Target, the thiamine biosynthesis protein ThiS from Sterolibacterium: MIEFILNGEIQRREAAVSVAALLEEMALAGKRLAVEMDGRIVPKSQHDRTLVDAGSQLEIVVAVGGG

Starting binder, an antibody Fv: VH: EVQLVESGGGLVKPGGSLKLSCAASGFTFSDYYMSWVRQTPEKRLEWVAMIYPDGSKKYYPDSVKGRFTISRDNAKNTLYLQMSSLRSEDTAMYYCARQMKISAFGYWGQGTLVTVSS VL: DIQMTQSPASQSASLGESVTITCLASQTDYNVVAWYQQKPGKSPQLLIYANSNLADGVPSRFSGSGSGTKFSFKISSLQAEDFVSYYCQQQDDDSWTFGGGTKLEIK

The site on ThiS takes in strand residues A34, E36, E59, V61 and V62, helical K44 and S45, and loop residues R32, D38 to I41, P43 and A63 to G66. Binder residues are marked HC (heavy chain) or LC (light chain) and numbered sequentially along each chain; unmarked residues are the target's. All structures and binding outcomes here are computer predictions, not measurements.

Carrying HC Y59F, LC N31S, LC N51D and LC Q91N, the binder is predicted to bind better than the starting design. This mutant becomes the current lead and, unlike the start, has a defined pose. HC F59 rests against R40, LC D51 forms a salt bridge with R32, and LC N91 lies against I41 and hydrogen bonds to its backbone. LC S31 only grazes R32 and I41. No single swap can take the credit.

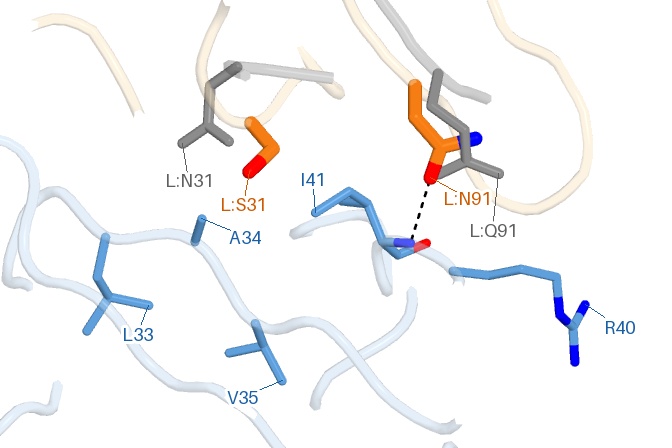
LC Q91N and LC N31S near target L33, A34, V35, R40 and I41, with old side chains gray, new ones orange and target residues blue. Only one of the repeated predictions is pictured each time, with dashes for its possible hydrogen bonds; a bond that most other predictions lack is treated as absent in the text.

If LC N91L with LC D93G is tested, it should come out behind the current lead. Leucine cannot make asparagine's hydrogen bond to I41, and the glycine loses both a salt bridge to R40 and a backbone bond to I41. LC D94 picks up R40 and other side chains close on I41, apparently without making up the difference.

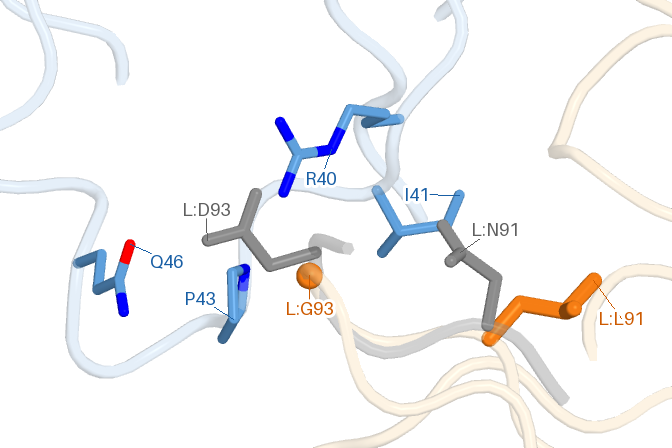
LC D93G and LC N91L beside target R40, I41, P43 and Q46.

If you make HC K101H and LC V32L in this binder, predicted binding goes down sharply. In the lead, HC K101 lies against E59 and LC V32 against A34; the mutant cannot be placed reliably. Histidine may give up useful positive charge, or leucine may crowd a close fit.

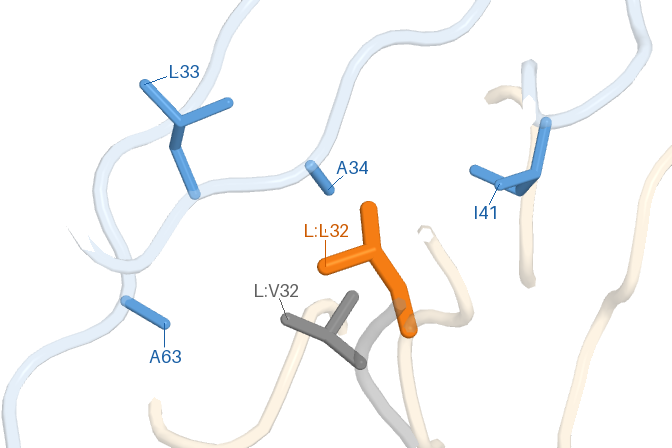
LC V32L overlaid on the lead's pose, with target L33, A34, I41 and A63.

Against the current lead, the set HC Y33F, HC K101N and LC S31Y likely loses on binding by a wide margin. No dependable pose emerges. The swaps remove the hydroxyl that bonds to the D38 backbone, take away the lysine beside E59, and put a large ring near R32 and I41. Any of these could contribute.

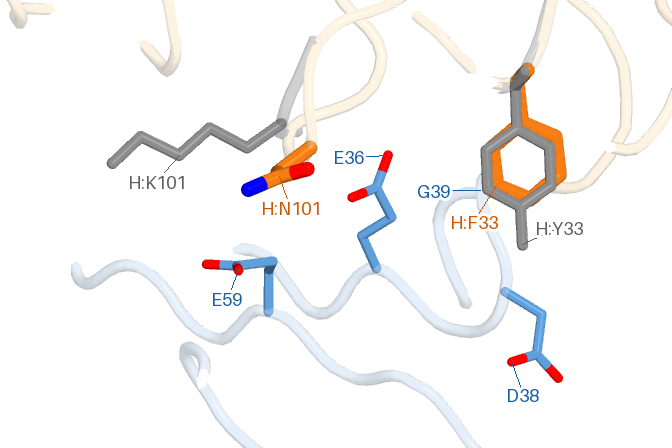
HC Y33F and HC K101N overlaid on the lead's pose, with target E36, D38, G39 and E59.

Predicted affinity after HC S103N, LC S52T and LC D94E: greatly reduced. The pose becomes uncertain. HC S103 is the likeliest sensitive point, since it hydrogen bonds to E36 and the G39 backbone while tucked against I41, where a larger amide may not fit. The two LC positions only brush the target in the lead.

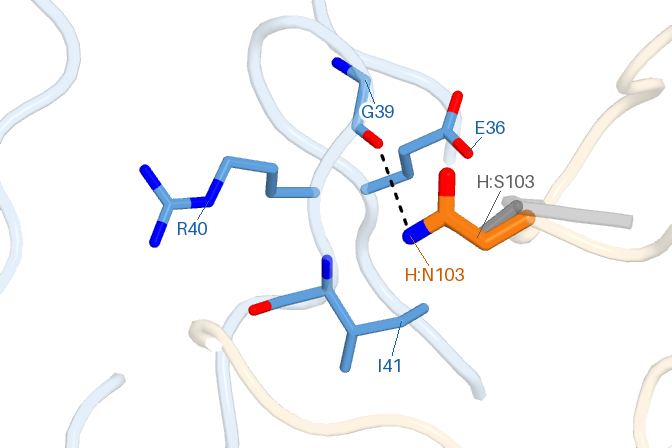
HC S103N among target E36, G39, R40 and I41.

Carrying LC D92N and LC D93F, the binder is expected to bind about like the current lead, which stays in place. The R40 salt bridge goes, but the backbone bond to I41 survives. The new ring lies across V42, P43 and Q46, and LC N92 settles against P43, so added packing may offset the lost charge pair.

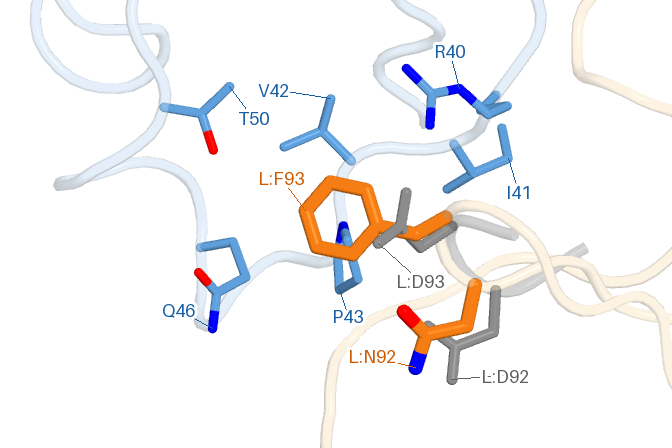
LC D93F and LC D92N with target R40, I41, V42, P43 and Q46.

If the combination of LC S31F, LC V33I and LC D51A is tested, it should come out behind the current lead. Its placement is unresolved. Alanine cannot keep the salt bridge to R32, and phenylalanine may be too bulky for the serine's spot. LC V33 has no consistent target contact to lose.

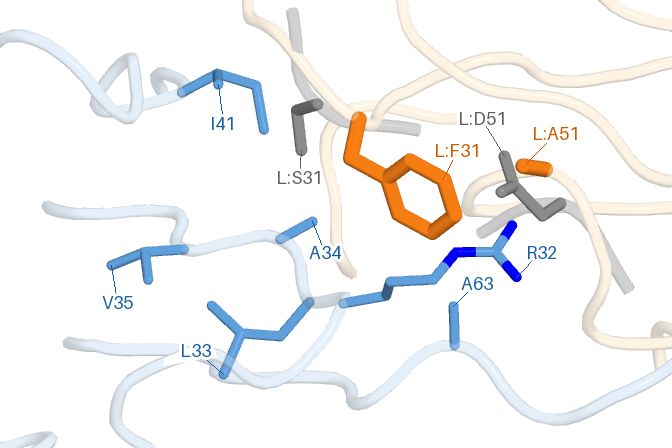
LC S31F and LC D51A near target R32, A34, I41 and A63.

If you make HC Y33F, HC S103G, LC Y30D and LC D93N, computed binding goes down, and no clear pose remains. Each swap alters a polar contact: the HC hydroxyls that reach D38 and the E36 region disappear, as do the tyrosine against R32 and the charge paired with R40. Their separate costs are unknown.

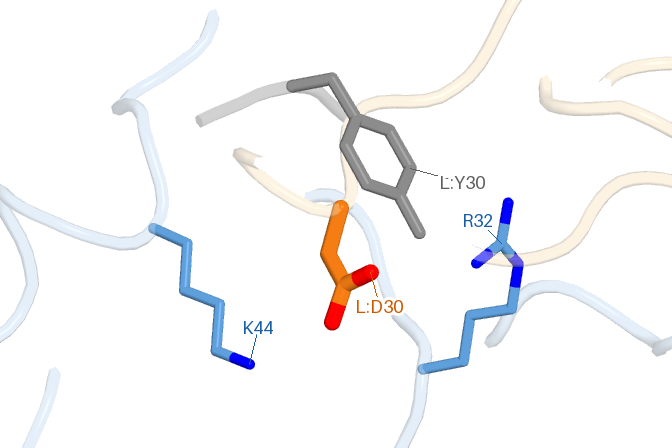
LC Y30D overlaid on the lead's pose, with target R32 and K44.

Against the current lead, LC Y30H with LC D92N likely wins on binding, and both swaps carry forward. LC N92 sits against P43, which the aspartate only skimmed, while histidine gives up the tyrosine's hydrogen bond and packing at R32. A neutral amide may suit the proline surface, but LC D92N also appears in the earlier tie, and the contacts do not fully explain the gain.

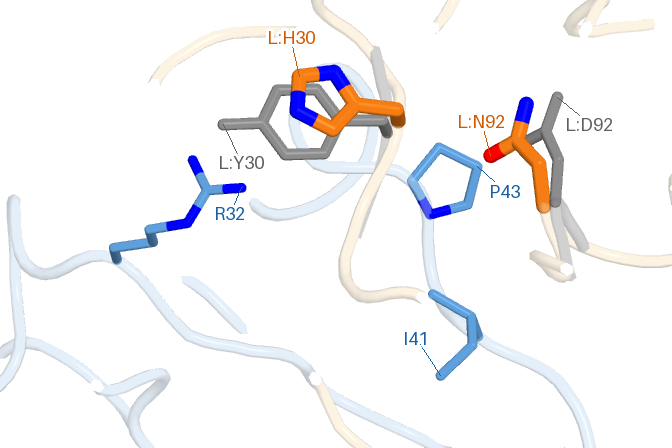
LC Y30H and LC D92N beside target R32, I41 and P43.

Modelled affinity after HC F59Y, HC Q99V and LC S31F: much reduced. The mutant finds no settled pose. Valine cannot replace glutamine's hydrogen bond to the G39 backbone, and the ring against R40 regains a hydroxyl. A bulky aromatic again replaces LC S31, possibly crowding A34 and I41.

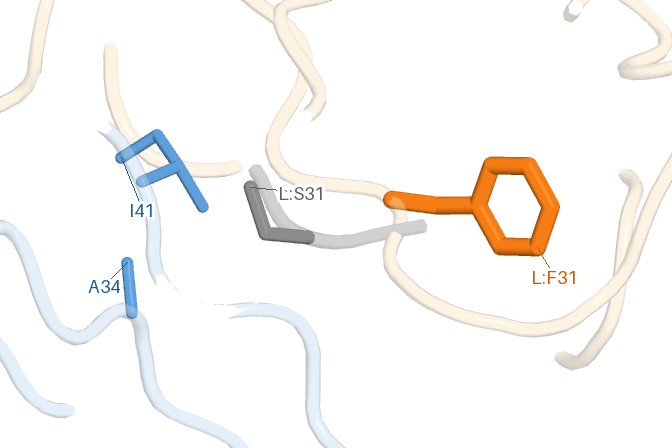
LC S31F next to target A34 and I41.

Carrying LC N92V, LC D93M and LC D94S, the binder is predicted to bind far worse than the current lead, with no trustworthy pose. Both acidic side chains near R40 vanish, and a branched valine replaces the asparagine on P43. Since the earlier tie also lacks the LC D93 salt bridge, that loss alone is probably not the explanation.

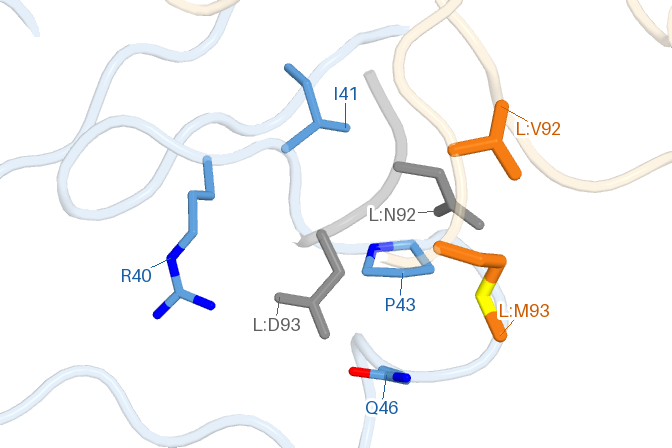
LC D93M and LC N92V overlaid on the lead's pose, with target R40, I41, P43 and Q46.

If HC Y52Q is tested with LC N91V and LC D93E, the mutant should trail the current lead. Glutamine keeps the bond to the D38 backbone but drops the one to R40. Valine still touches I41 but cannot hydrogen bond to it. The longer glutamate reaches Q46 and leaves the R40 salt bridge to LC D94. The lost hydrogen bonds may outweigh the new contacts.

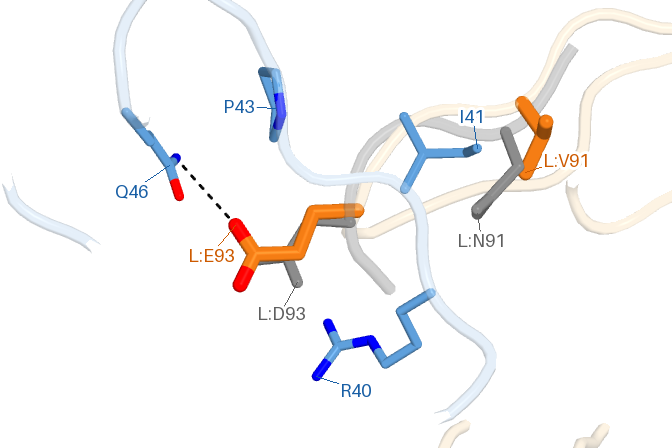
LC D93E and LC N91V with target R40, I41, P43 and Q46.

If you make LC H30Q and LC N91M, expected binding goes down. Glutamine trades a faint contact with R32 for one with P43, and methionine hardly reaches I41. Leucine, valine and methionine all lose LC N91's bond to the I41 backbone, suggesting that the short amide matters, though none is tried alone.

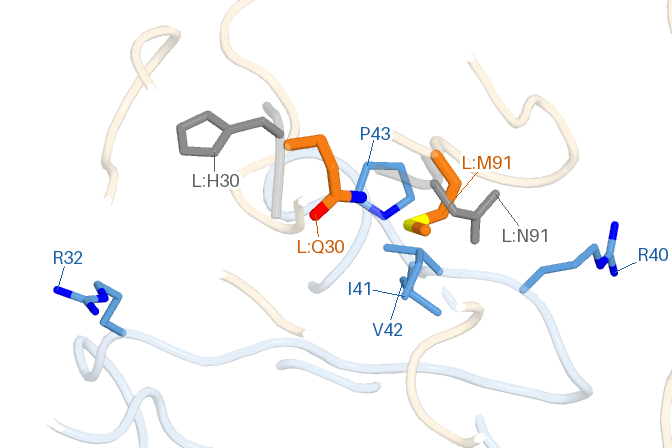
LC H30Q and LC N91M near target R32, R40, I41, V42 and P43.

Against the current lead, HC I102R with LC N92M likely loses heavily on binding. The pose is no longer defined. In the lead, HC I102 nestles against A34, E59 and V61 while its backbone bonds to E36. Despite the nearby acids, arginine may be too long and polar for this partly hydrophobic patch. Replacing the asparagine on P43 could add to the cost.

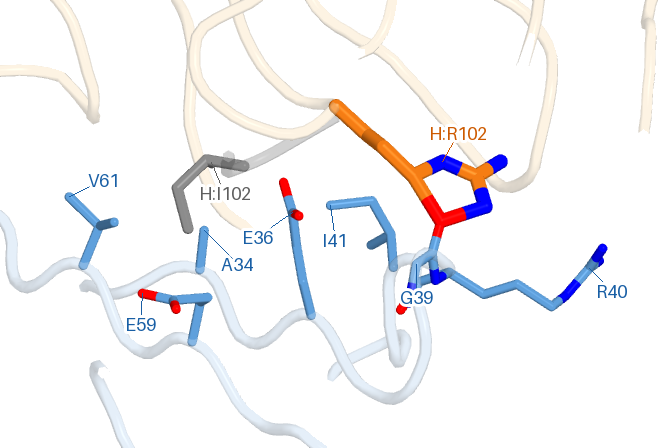
HC I102R among target A34, E36, I41, E59 and V61.

Computed affinity after HC Y33F, HC M50I, HC Y52R and LC V32A: steeply reduced. No reliable pose results. The three HC residues normally cradle the loop from D38 to R40. The swaps remove hydrogen-bonding hydroxyls and bring a positive charge toward R40, which probably repels it. Alanine also offers A34 less surface than valine does.

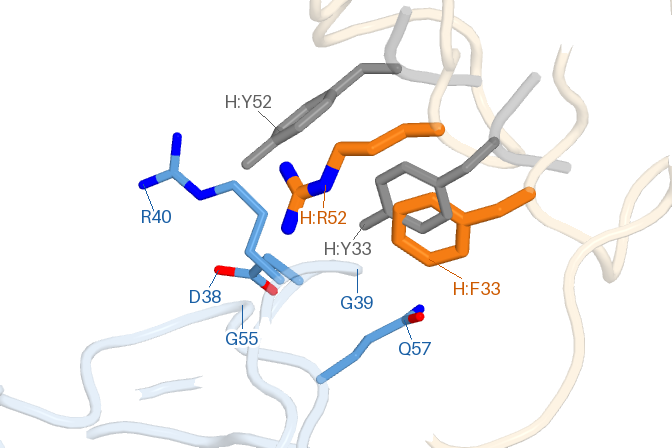
HC Y33F and HC Y52R around target D38, G39 and R40.

Carrying HC S103R and LC T28S, the binder is predicted to bind worse than the current lead. Arginine spreads over E36 and G39 to I41 and keeps the G39 bond, but the serine's hydrogen bonds to E36 are gone. HC M50 and HC Y52 also lose contacts with R40, suggesting that the bulk disturbs its neighbors. The LC swap gives up only a glancing contact with K44.

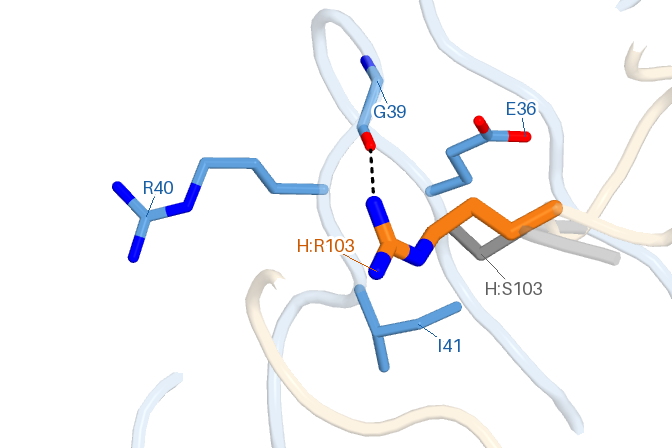
HC S103R with target E36, G39, R40 and I41.

If the trio LC S52T, LC N53Y and LC D94S is tested, it should come out ahead of the current lead, so all three are kept. Where LC N53 has no consistent contact, tyrosine leans on V61 and hydrogen bonds to the V62 backbone. That added reach plausibly explains the gain, since LC T52 merely skims V64 and G65, and LC S94 remains marginal at R40.

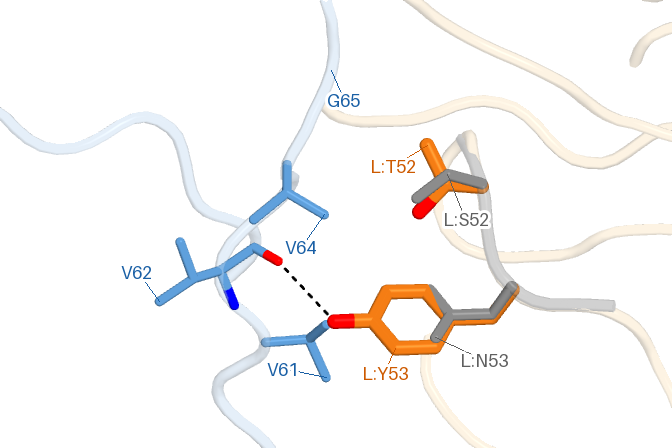
LC S52T and LC N53Y along target V61, V62, V64 and G65.

If you make LC T52I and LC S94D, predicted binding goes up, and this mutant becomes the current lead. Isoleucine lies against A63 and V64, giving these nonpolar residues a nonpolar partner. The restored aspartate hardly contacts R40, so packing is the more visible explanation, although a charge effect cannot be excluded.

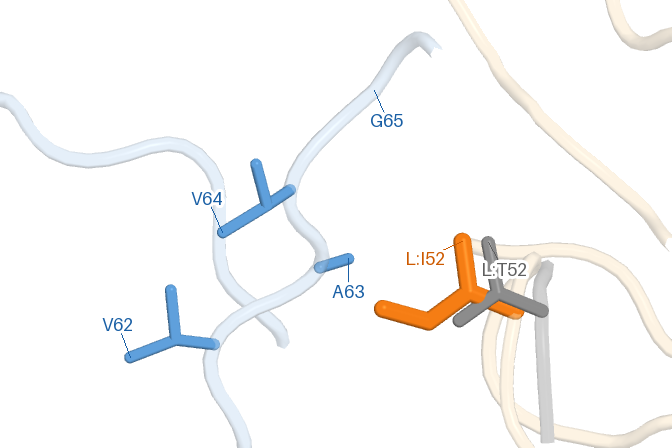
LC T52I beside target V62, A63, V64 and G65.

The best design overall is predicted to bind far better than the start and has a confidently modelled interface. It carries HC Y59F, plus LC Y30H, N31S, N51D, S52I, N53Y, Q91N and D92N.

Final sequence: VH: EVQLVESGGGLVKPGGSLKLSCAASGFTFSDYYMSWVRQTPEKRLEWVAMIYPDGSKKFYPDSVKGRFTISRDNAKNTLYLQMSSLRSEDTAMYYCARQMKISAFGYWGQGTLVTVSS VL: DIQMTQSPASQSASLGESVTITCLASQTDHSVVAWYQQKPGKSPQLLIYADIYLADGVPSRFSGSGSGTKFSFKISSLQAEDFVSYYCQQNNDDSWTFGGGTKLEIK

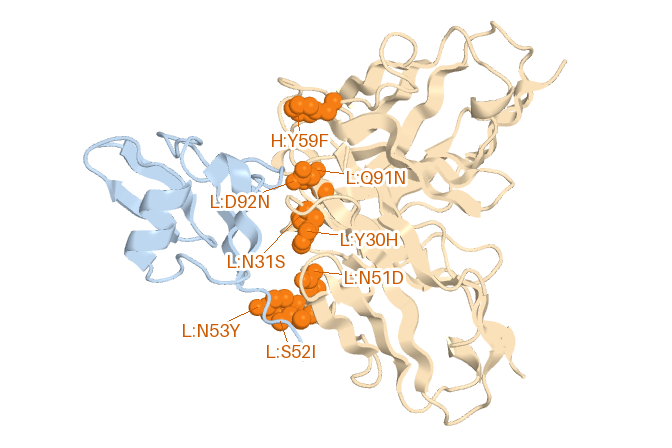
The final complex, with the target pale blue, the binder pale orange and side chains that differ from the start as orange spheres.

The predictions favor a binder that hydrogen bonds to E36 and the target backbone from D38 to I41. That means tyrosines at HC 33 and HC 52, glutamine at HC 99, a small serine at HC 103 and a short amide at LC 91. They favor aspartates at LC 51 and LC 93 facing R32 and R40, although phenylalanine at LC 93 ties when paired with LC D92N. HC M50 and HC F59 flank R40, LC N92 rests on P43, and the untested LC D29 bonds to K44 and S45.

The nonpolar surfaces appear to want fitted side chains: valine at LC 32 on A34, isoleucine at HC 102 on V61, and isoleucine at LC 52 on A63 and V64, with tyrosine at LC 53 reaching the V62 backbone. Because every mutant combines swaps, these preferences remain inferences. The predictions argue against large rings at LC 31, hydrophobic replacements at LC 91, arginine at HC 52, HC 102 or HC 103, and giving up either the HC Y33 hydroxyl or the HC K101 lysine beside E59.